Side-chain replacements in a minibinder against a phage neck terminator protein

The target was a phage neck terminator protein from Acetobacteraceae.

Target sequence: MQNSSNPPNQGRANLELKPSESDILKGIGDWLVQNILPPPWTVRQGQQNGVATEEMPFAIMQIVSRNRYATNSRRYNPDGSVTLNKPEKLSVQVTTFGEGAGNAVSLINTMWRDADAVAWFRDHLPGFAPLYASDPRQHAFTTAEKQYEDQWSVDLVADVLASVTKPGQSAIHLGMETVTQADNLHTTTDKTK

Starting binder sequence: SNDPELEIDGLDFDEYDNKDAVEELLELIGFDGVKSMDIEREDDDRIVADVEFEDGDTSVFLHLHKDSEDLILLHVMTNDGEFESYFLRRKR

A model of the two together, with the target as the first chain:
């Protein structure tokens, strides 16, 4: 019999932002691999120090900034839970390495603002949409073997609606109901579903 | 709906500083009953709005980004976590 005595933290248990950073990077990576970068290109998340050697060509993605547009909104759900929403601007740096790296970031830069990209992310990464991309930049880079490697980068800017839902607590819930947030409770959702 | 494209007769980004224009746009995409809104022009290419509705339950954050004189990106973010994206194109 498994031990089930580990109590959940009902106020903070398993809180997740949706979409998470992992969701965002996976979504952008899938978009790149499926729509932009042909084989043999691979795409990875950044921050891997000295552990893996990637065969070129490849791309690395890094979230480099997040900035909130507005104060979080709240929704008190019928089941007693509360959803918090945070509209944000997010920047992801994509760095390409190897033969064709410059053409790759030019394609990414071009396609990021296209209607097809917006539709793709609506279908595959809810809560995320492309906004604009920076001009591509070249970086001169040599390996430890003193070979010149082509390296380019582009910043992809997007809007993100980051959401978290937490369970309600009776005593805390009563206190929150007195804050006049009731005018912001919602039952009318988007009409595009 | 999966139609992100909307054709607007006489599309003009600078008119969206106006509450009536934003309300009309909201009605076009299915959001009726605006109670109040706070519009802020962030720069030449960006307008944001916080919108509250008469039902007391719904609020929306809007982001209008000017791509060109003929194209505006509209992002609609609801307080229940829904996110919709539209391309507003000038009707030719």
């Amino acid at each position: 019999m498994q031990n089930s005595s580990n109590p959940p933290n009902q106020g903070r248990a398993n809180l997740e932002l949706k979409p998470s950073e992992s969701d965002i990077l996976k979504g952008i990576g899938d978009w790149l691999v499926q729509n932009i970068l042909p084989p043999p290109w691979t795409v990875r998340q950044g921050q891997q120090n000295g552990v893996a050697t990637e065969e070129m060509p490849f791309a690395i993605m890094q979230i480099v900034s997040r900035n909130r547009y507005a104060t979080n909104s709240r929704r008190y759900n019928p089941d007693g839970s509360v959803t918090l929403n945070k509209p944000e601007k997010l920047s992801v740096q994509v760095t390409t390495f190897g033969e064709g790296a410059g053409n790759a970031v030019s394609l990414i830069n071009t396609m990021w603002r296209d209607a097809d990209a917006v539709a793709w992310f609506r279908d595959h990464l809810p809560g995320f949409a492309p906004l604009y991309a920076s001009d591509p930049r070249q970086h001169a880079f040599t390996t430890a073997e003193k070979q010149y490697e082509d390296q380019w980068s582009v910043d992809l800017v997007a809007d993100v609606l980051a959401s978290v839902t937490k369970p309600g607590q009776s005593a805390i819930h009563l206190g929150m109901e007195t804050v006049t947030q009731a005018d912001n409770l919602h039952t009318t959702t988007d009409k595009t579903k | 709906s999966n139609d992100p494209e909307l054709e607007i007769d006489g599309l003009d980004f600078d008119e969206y500083d106006n509450k009536d224009a934003v309300e009309e746009l909201l009605e076009l995409i299915g959001f009726d009953g605006v109670k109040s809104m706070d519009i802020e022009r962030e720069d030449d290419d960006r307008i944001v709005a916080d919108v509250e509705f008469e039902d007391g339950d719904t609020s929306v954050f809007l982001h209008l980004h000017k791509d060109s004189e003929d194209l505006i990106l509209l992002h609609v973010m609801t307080n229940d976590g829904e996110f919709e994206s539209y391309f507003l194109r000038r009707k030719r």

All structures and binding outcomes described here were computed rather than measured.

The first mutant carried K to R at position 35 and F to Y at position 83, and its predicted binding was weaker than that of the starting design, which remained the baseline. Position 35, in strand 2, made no lasting contact in either form. In strand 6, the binder's F83 had lain across target residues G127, F128, A129, D159, V160 and L161. Tyrosine kept the stretch from G127 to A129 and hydrogen-bonded to the F128 backbone, but the binder shifted and its M77 left the target's P87. A hydroxyl may suit this largely nonpolar patch poorly, although it was not tested alone.

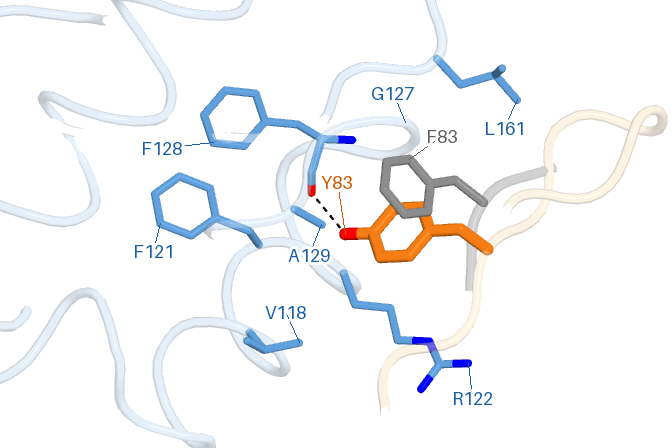
F to Y at position 83, with the old side chain in gray, the new one in orange and target residues including G127, F128, A129 and L161 in blue. The close-ups each come from a single predicted structure, whose polar contacts are dashed; the text counts only contacts that most of the models share.

Against the baseline, H to W at position 63 was predicted to bind far more weakly. The histidine, in strand 4, had hydrogen-bonded to the target's Y69 and D159 while resting against Y69 and L131. With tryptophan, the binder could not be placed reliably. The larger ring probably could not reproduce that polar fit, and histidine was retained.

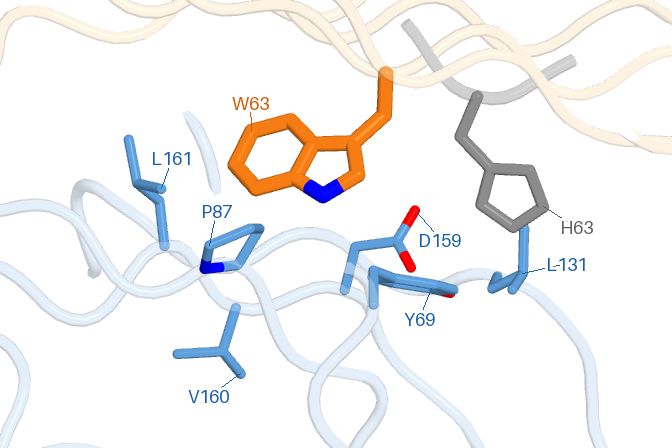
H to W at position 63, with target residues Y69, L131 and D159.

Introduced together, T to N at position 58 and D to L at position 80 were a neutral change for predicted binding and were not kept. Position 58, in strand 4, had no stable contact before or after. At loop position 80, leucine lay against the target's R75 as aspartate had, though the binder's placement changed. This suggested that a negative charge beside that arginine was not essential.

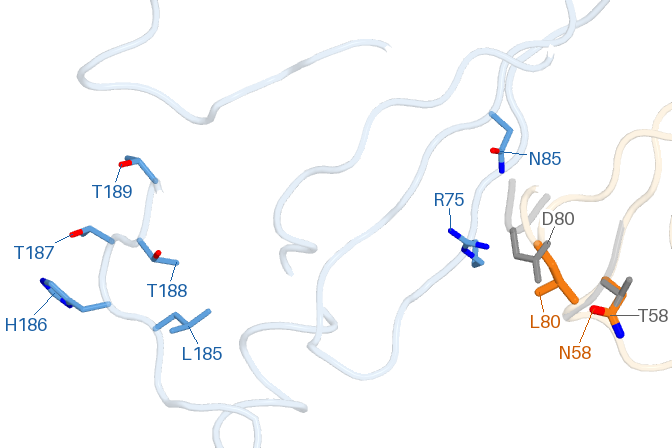
D to L at position 80 and T to N at position 58, with target residues including R75 and N85.

The pairing of I to Q at position 29 with M to F at position 77 was classed as strongly affinity-reducing in the prediction and was dropped. Position 29, in helix 2, did not engage the target either way. In strand 5, the binder's M77 had fitted against target residues P87, D159 and L161. Phenylalanine exchanged P87 for V160, the binder moved, and its F83 lost the target's D159. A rigid ring may fit here less well than flexible methionine, although the glutamine could also have unsettled the binder's fold.

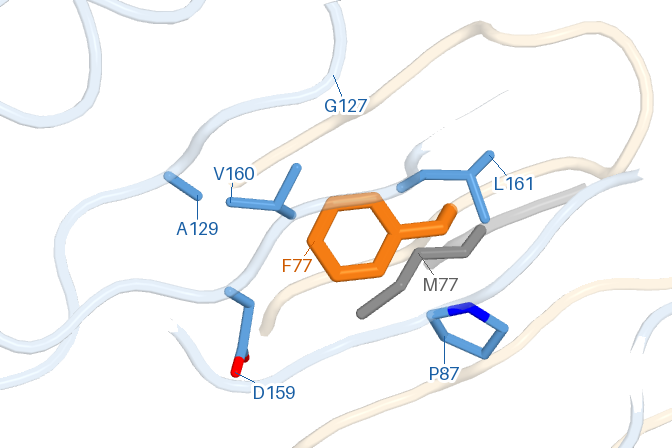
M to F at position 77, with target residues P87, D159, V160 and L161.

Introduced alone, D to G at position 80 gave an improved predicted affinity, and this mutant became the baseline. Where aspartate had leaned on the target's R75, glycine only grazed R75 and N85, and the binder settled differently. These lighter contacts did not explain the gain. Glycine's backbone freedom may have let the loop sit better, since in the new baseline the neighboring binder residue N79 hydrogen-bonded to the target's R75 and the backbone of R74.

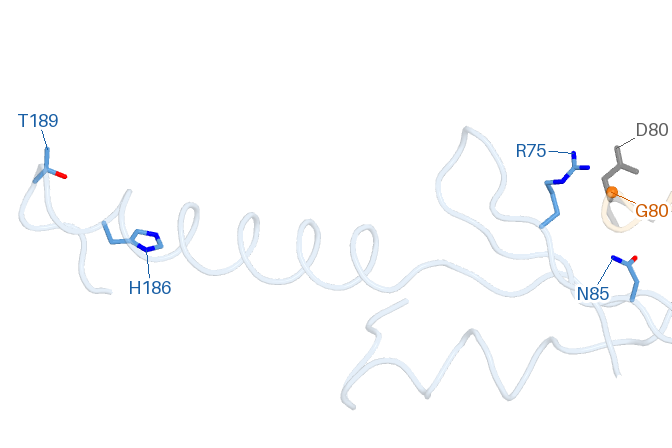
D to G at position 80, with target residues R75 and N85.

With D to K at position 57 and F to D at position 83, the modelled grip on the target was far looser than before, and the baseline stood. The binder's D57, in a loop, had only brushed the target's R75, whereas its F83 had covered the patch around the target's A129 and L161. No dependable arrangement emerged for the mutant. Placing a carboxylate on that nonpolar surface, near the target's acidic D159, seemed the likelier cause.

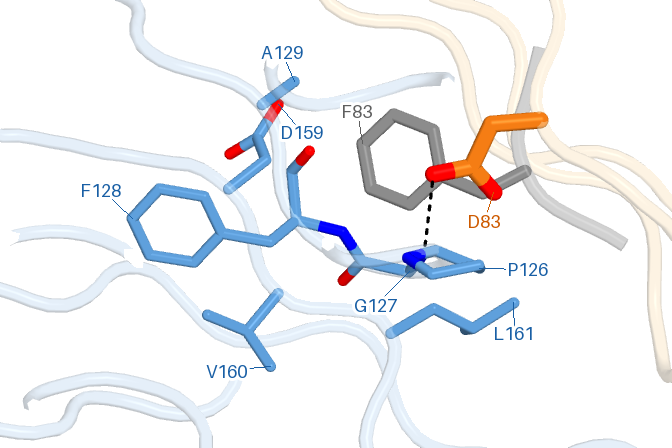
F to D at position 83, with target residues F128, A129, D159 and L161.

A mutant combining H to Y at position 63 with F to Y at position 87 was assessed next, and its predicted binding was far weaker than the baseline's. The binder's H63 had formed hydrogen bonds with the target's Y69 and D159, and its F87, in strand 6, had touched A115 and V118 on a target helix. The mutant yielded no trustworthy complex and was set aside. Tyrosine may have been too long to bond as histidine did, or too polar for the helical site; the two effects could not be separated.

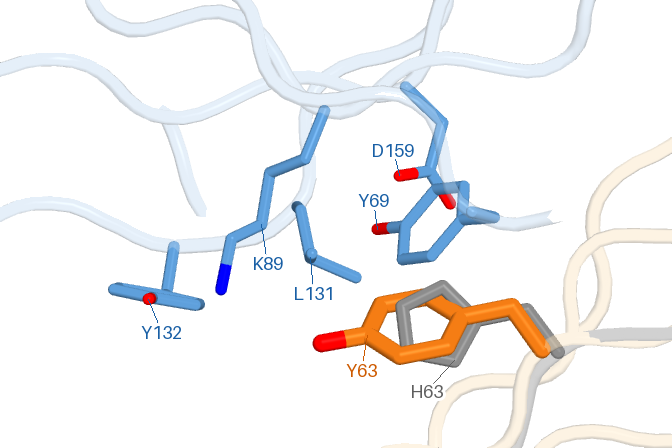
H to Y at position 63, with target residues Y69, L131, Y132 and D159.

Relative to the baseline, H to M at position 63 with N to E at position 79 was computed to bind far more weakly, and neither was kept. The binder's loop residue N79 had hydrogen-bonded to the target's R74 backbone and R75, and through its own backbone to N85. The mutant's placement was too uncertain to read new contacts. Methionine lacks the polar groups that histidine offered the target's Y69 and D159, which may account for the loss, though the longer, charged glutamate could also have disturbed the loop.

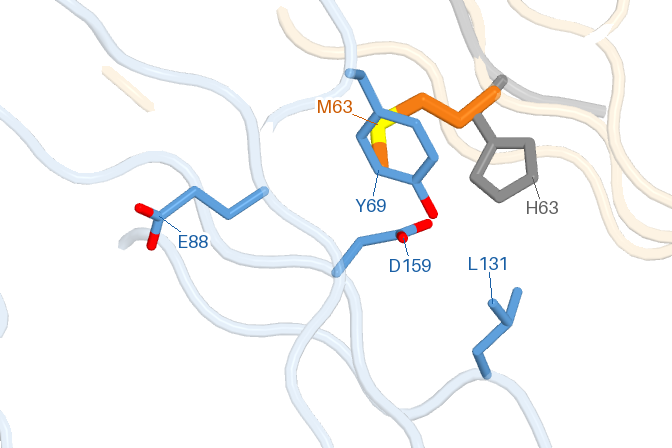
H to M at position 63, with target residues Y69, L131 and D159.

In combination, R to P at position 46 and F to I at position 83 were a large setback for predicted binding and were discarded. In strand 3, proline removed a positive charge near the target's K89 and touched its Y69. Isoleucine reached only the target's P126 and G127, at the edge of the patch that phenylalanine had covered. The binder shifted so that its N-terminal residues met the target's A115, A119 and R122, while its F61 left Y69 and A70 and its H63 lost the hydrogen bond to Y69. Proline may have distorted the strand, or isoleucine's branching next to the backbone may have fitted poorly.

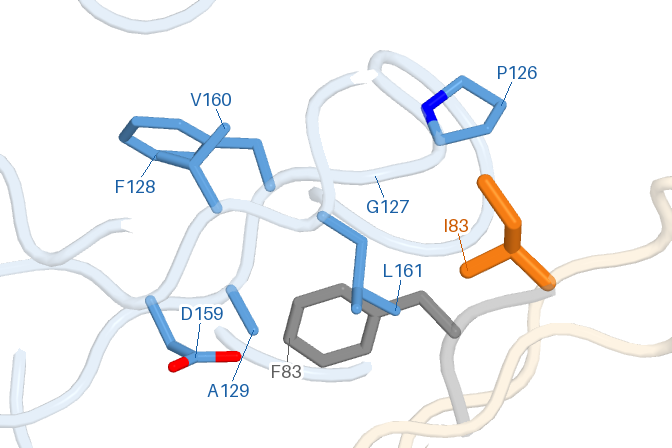
F to I at position 83, with target residues P126, G127, A129 and L161.

The prediction marked S to G at position 1 with E to V at position 82 as affinity-reducing, so the baseline was unchanged. The binder's terminal serine had made glancing contact with the target's A119, which glycine did not maintain. At position 82, in strand 6, glutamate and valine alike only skimmed the target's L161. Such small differences did not explain the result.

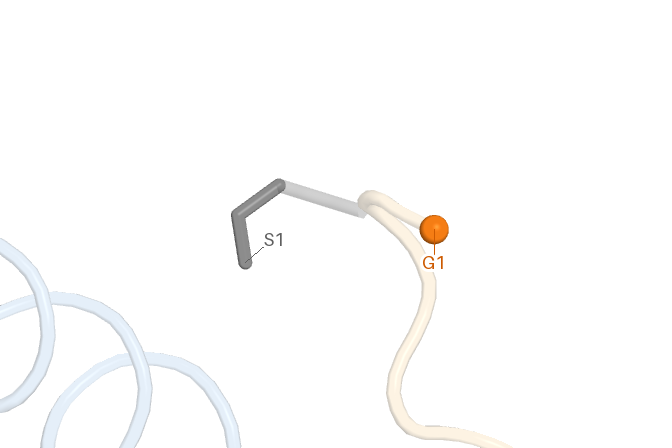
S to G at position 1, with the old binder laid onto the new pose and no target residue close enough to be drawn.

Introduced into the binder, F to Y at position 61 and N to Q at position 79 left predicted affinity severely compromised and were not retained. In strand 4, the binder's F61 had nestled against target residues Y69, A70 and P87, of which tyrosine kept only P87. Glutamine lost asparagine's hydrogen bonds and scarcely reached the target's R75 and N85. Elsewhere, binder H75 gained a hydrogen bond to the target's P130 backbone, and binder L73 left the target's L131. Both the added hydroxyl and the longer amide may have spoiled a close fit.

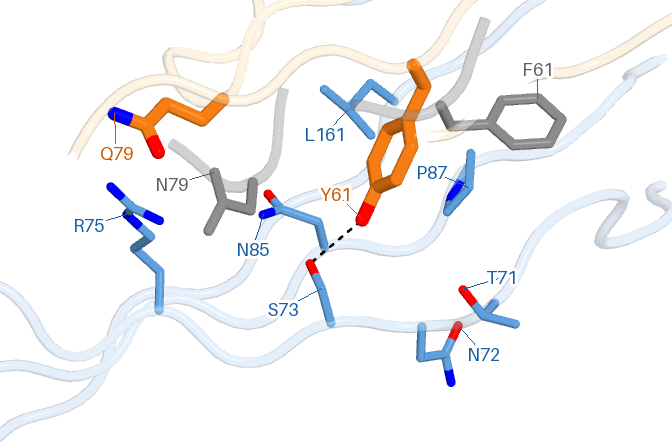
F to Y at position 61 and N to Q at position 79, with target residues R75, N85 and P87.

The mutant with D to P at position 50 and F to S at position 83 was expected to hold the target far more loosely than the baseline, which stayed in place. The binder's D50, in strand 3, had been in only faint contact with the target's A70, and the mutant could not be positioned with confidence. Serine was probably too small and polar to cover the target's surface around A129 and L161, and proline, lacking a backbone amide hydrogen, may also have weakened the binder's sheet.

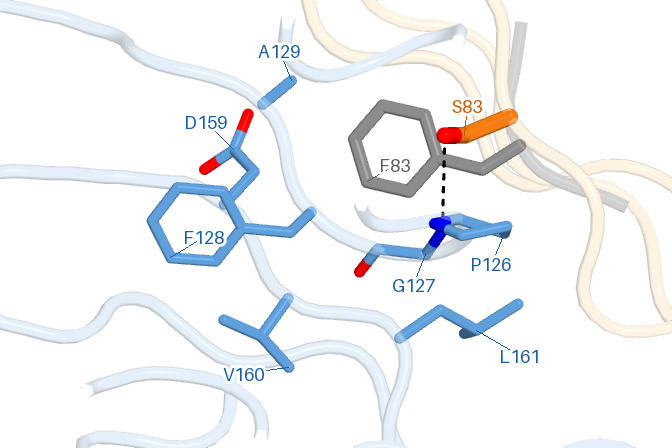
F to S at position 83, with target residues G127, F128, A129 and L161.

For the mutant carrying D to V at position 3 and D to R at position 67, predicted binding was stronger than the baseline's, and both replacements were carried forward. In the N-terminal loop, valine gave up a salt bridge with the target's R122 but lay against its V118 as well as A119, a nonpolar match for that helix. In strand 4, arginine gave up a salt bridge with the target's R113 and instead ran alongside it, hydrogen-bonding to the backbones of R113 and L131. Binder residues F31 and E82 also met the target's L185, and binder L73 moved from L131 to V118. The new contacts apparently outweighed the lost salt bridges and the closeness of like charges, but neither replacement could be credited alone.

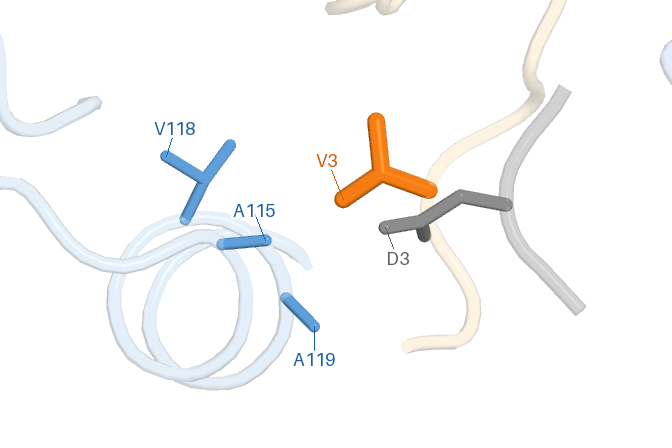
D to V at position 3, with the old binder laid onto the new pose and target residues A115, V118 and A119.

Compared with the new baseline, F to E at position 61 was predicted to bind more weakly and was not adopted. Glutamate kept contact with the target's P87 but not with Y69 or A70. The binder's H63 also lost its hydrogen bond to Y69 and its contact with the target's L131, although binder E42 now touched Y69. The phenyl ring thus seemed both to cover this surface and to support the nearby histidine.

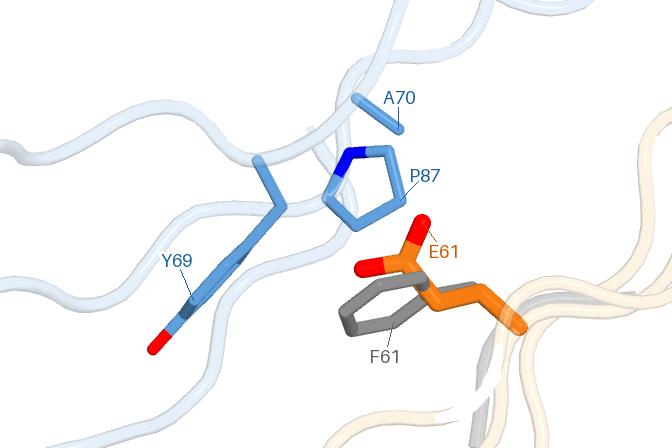
F to E at position 61, with target residues Y69, A70 and P87.

Made together, R to N at position 46 and F to L at position 83 were an improvement for predicted binding and formed the next baseline. Asparagine made no persistent contact but removed the positive charge near the target's K89. Leucine sat against the target's G127, F128 and A129, without reaching D159, V160 or L161. The binder also lost the contacts of F31 and E82 with the target's L185, and a salt bridge from E84 to the target's R122. Contact coverage therefore did not explain the gain, which may have come from relieved repulsion, a comfortable fit of leucine, or both.

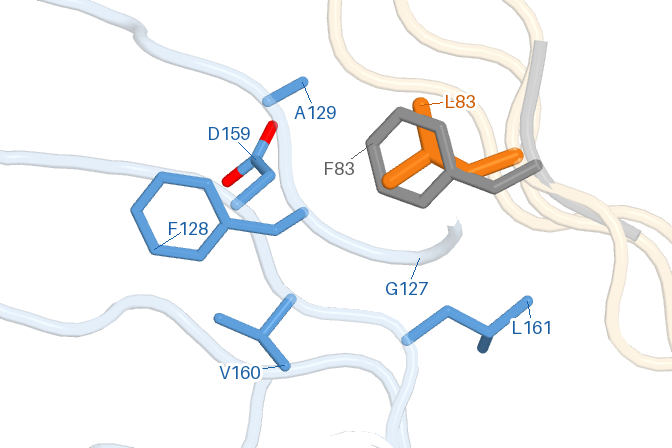
F to L at position 83, with target residues G127, F128, A129 and L161.

The combination of H to K at position 63 and L to Y at position 73 was predicted to be affinity-neutral and was not taken forward. Lysine preserved the hydrogen bond to the target's Y69 and lay against L131 and D159, where its positive charge may have suited the aspartate. In strand 5, leucine had hardly reached the target's P130 and L131, whereas tyrosine met V118 and hydrogen-bonded to the backbones of R113 and A115. Binder L83 and F87 gained contacts with the target's D159 and V118, respectively, but binder R67 lost its bond to the L131 backbone. Gains and losses may have cancelled.

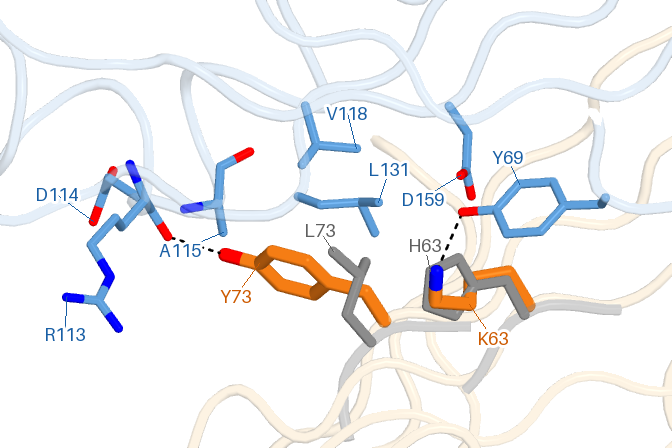
H to K at position 63 and L to Y at position 73, with target residues Y69, R113, A115, V118, L131 and D159.

With H to Y at position 65 and G to Q at position 81 introduced, predicted affinity was conserved, and the baseline was kept. In strand 4, tyrosine rested on the target's L131 and Y132 just as histidine had. In strand 6, glycine had lightly touched the target's N85, L161 and S163, while glutamine reached T83 and hydrogen-bonded to S163. Binder R67 again lost its bond to the target's L131 backbone, possibly offsetting the added contacts.

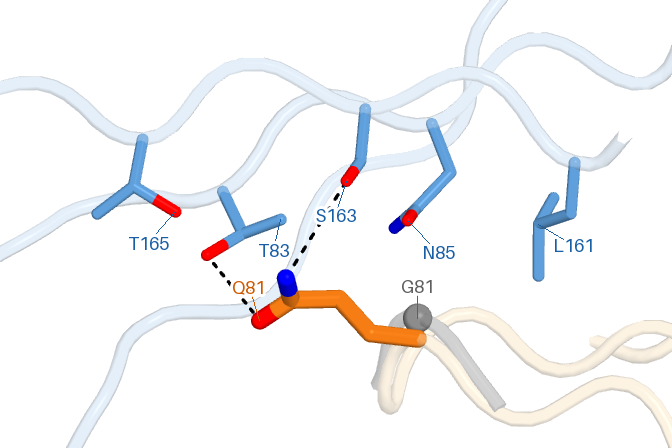
G to Q at position 81, with target residues T83, N85, L161 and S163.

The best design overall carried D to V at position 3, R to N at position 46, D to R at position 67, D to G at position 80 and F to L at position 83. It was predicted to bind far better than the starting design, and its interface was modelled with confidence.

Final binder sequence: SNVPELEIDGLDFDEYDNKDAVEELLELIGFDGVKSMDIEREDDDNIVADVEFEDGDTSVFLHLHKRSEDLILLHVMTNGGELESYFLRRKR

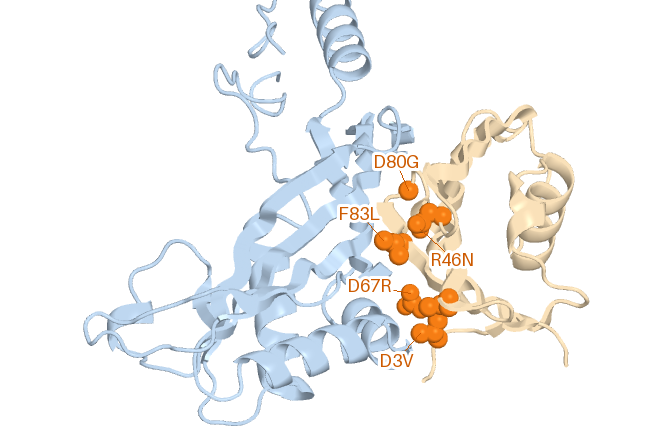
The whole final complex, with the target in pale blue, the binder in pale orange and the side chains that differ from the start as orange spheres.

Taken together, the predictions favored an interface carried by binder strands 4 to 6. They favored phenylalanine at position 61 against the target's Y69, A70 and P87, and flexible methionine at 77 against its P87, D159 and L161. Position 63 called for a hydrogen-bonding side chain fitted to the target's Y69 and D159: histidine served, and lysine was tolerated alongside tyrosine at 73. Position 83 called for nonpolar leucine or phenylalanine over the target's G127 to A129. In the loop beside the target's R75 and N85, asparagine at 79 and glycine at 80 were preferred, the glycine being the only gain shown in isolation. Valine at 3 with arginine at 67, and uncharged asparagine at 46 with leucine at 83, were favored as pairs. The predictions argued directly against tryptophan at 63 and glutamate at 61. From paired replacements only, they also disfavored tyrosine at 61, tyrosine or methionine at 63, phenylalanine at 77, longer side chains at 79, polar residues or isoleucine at 83, and proline in strand 3.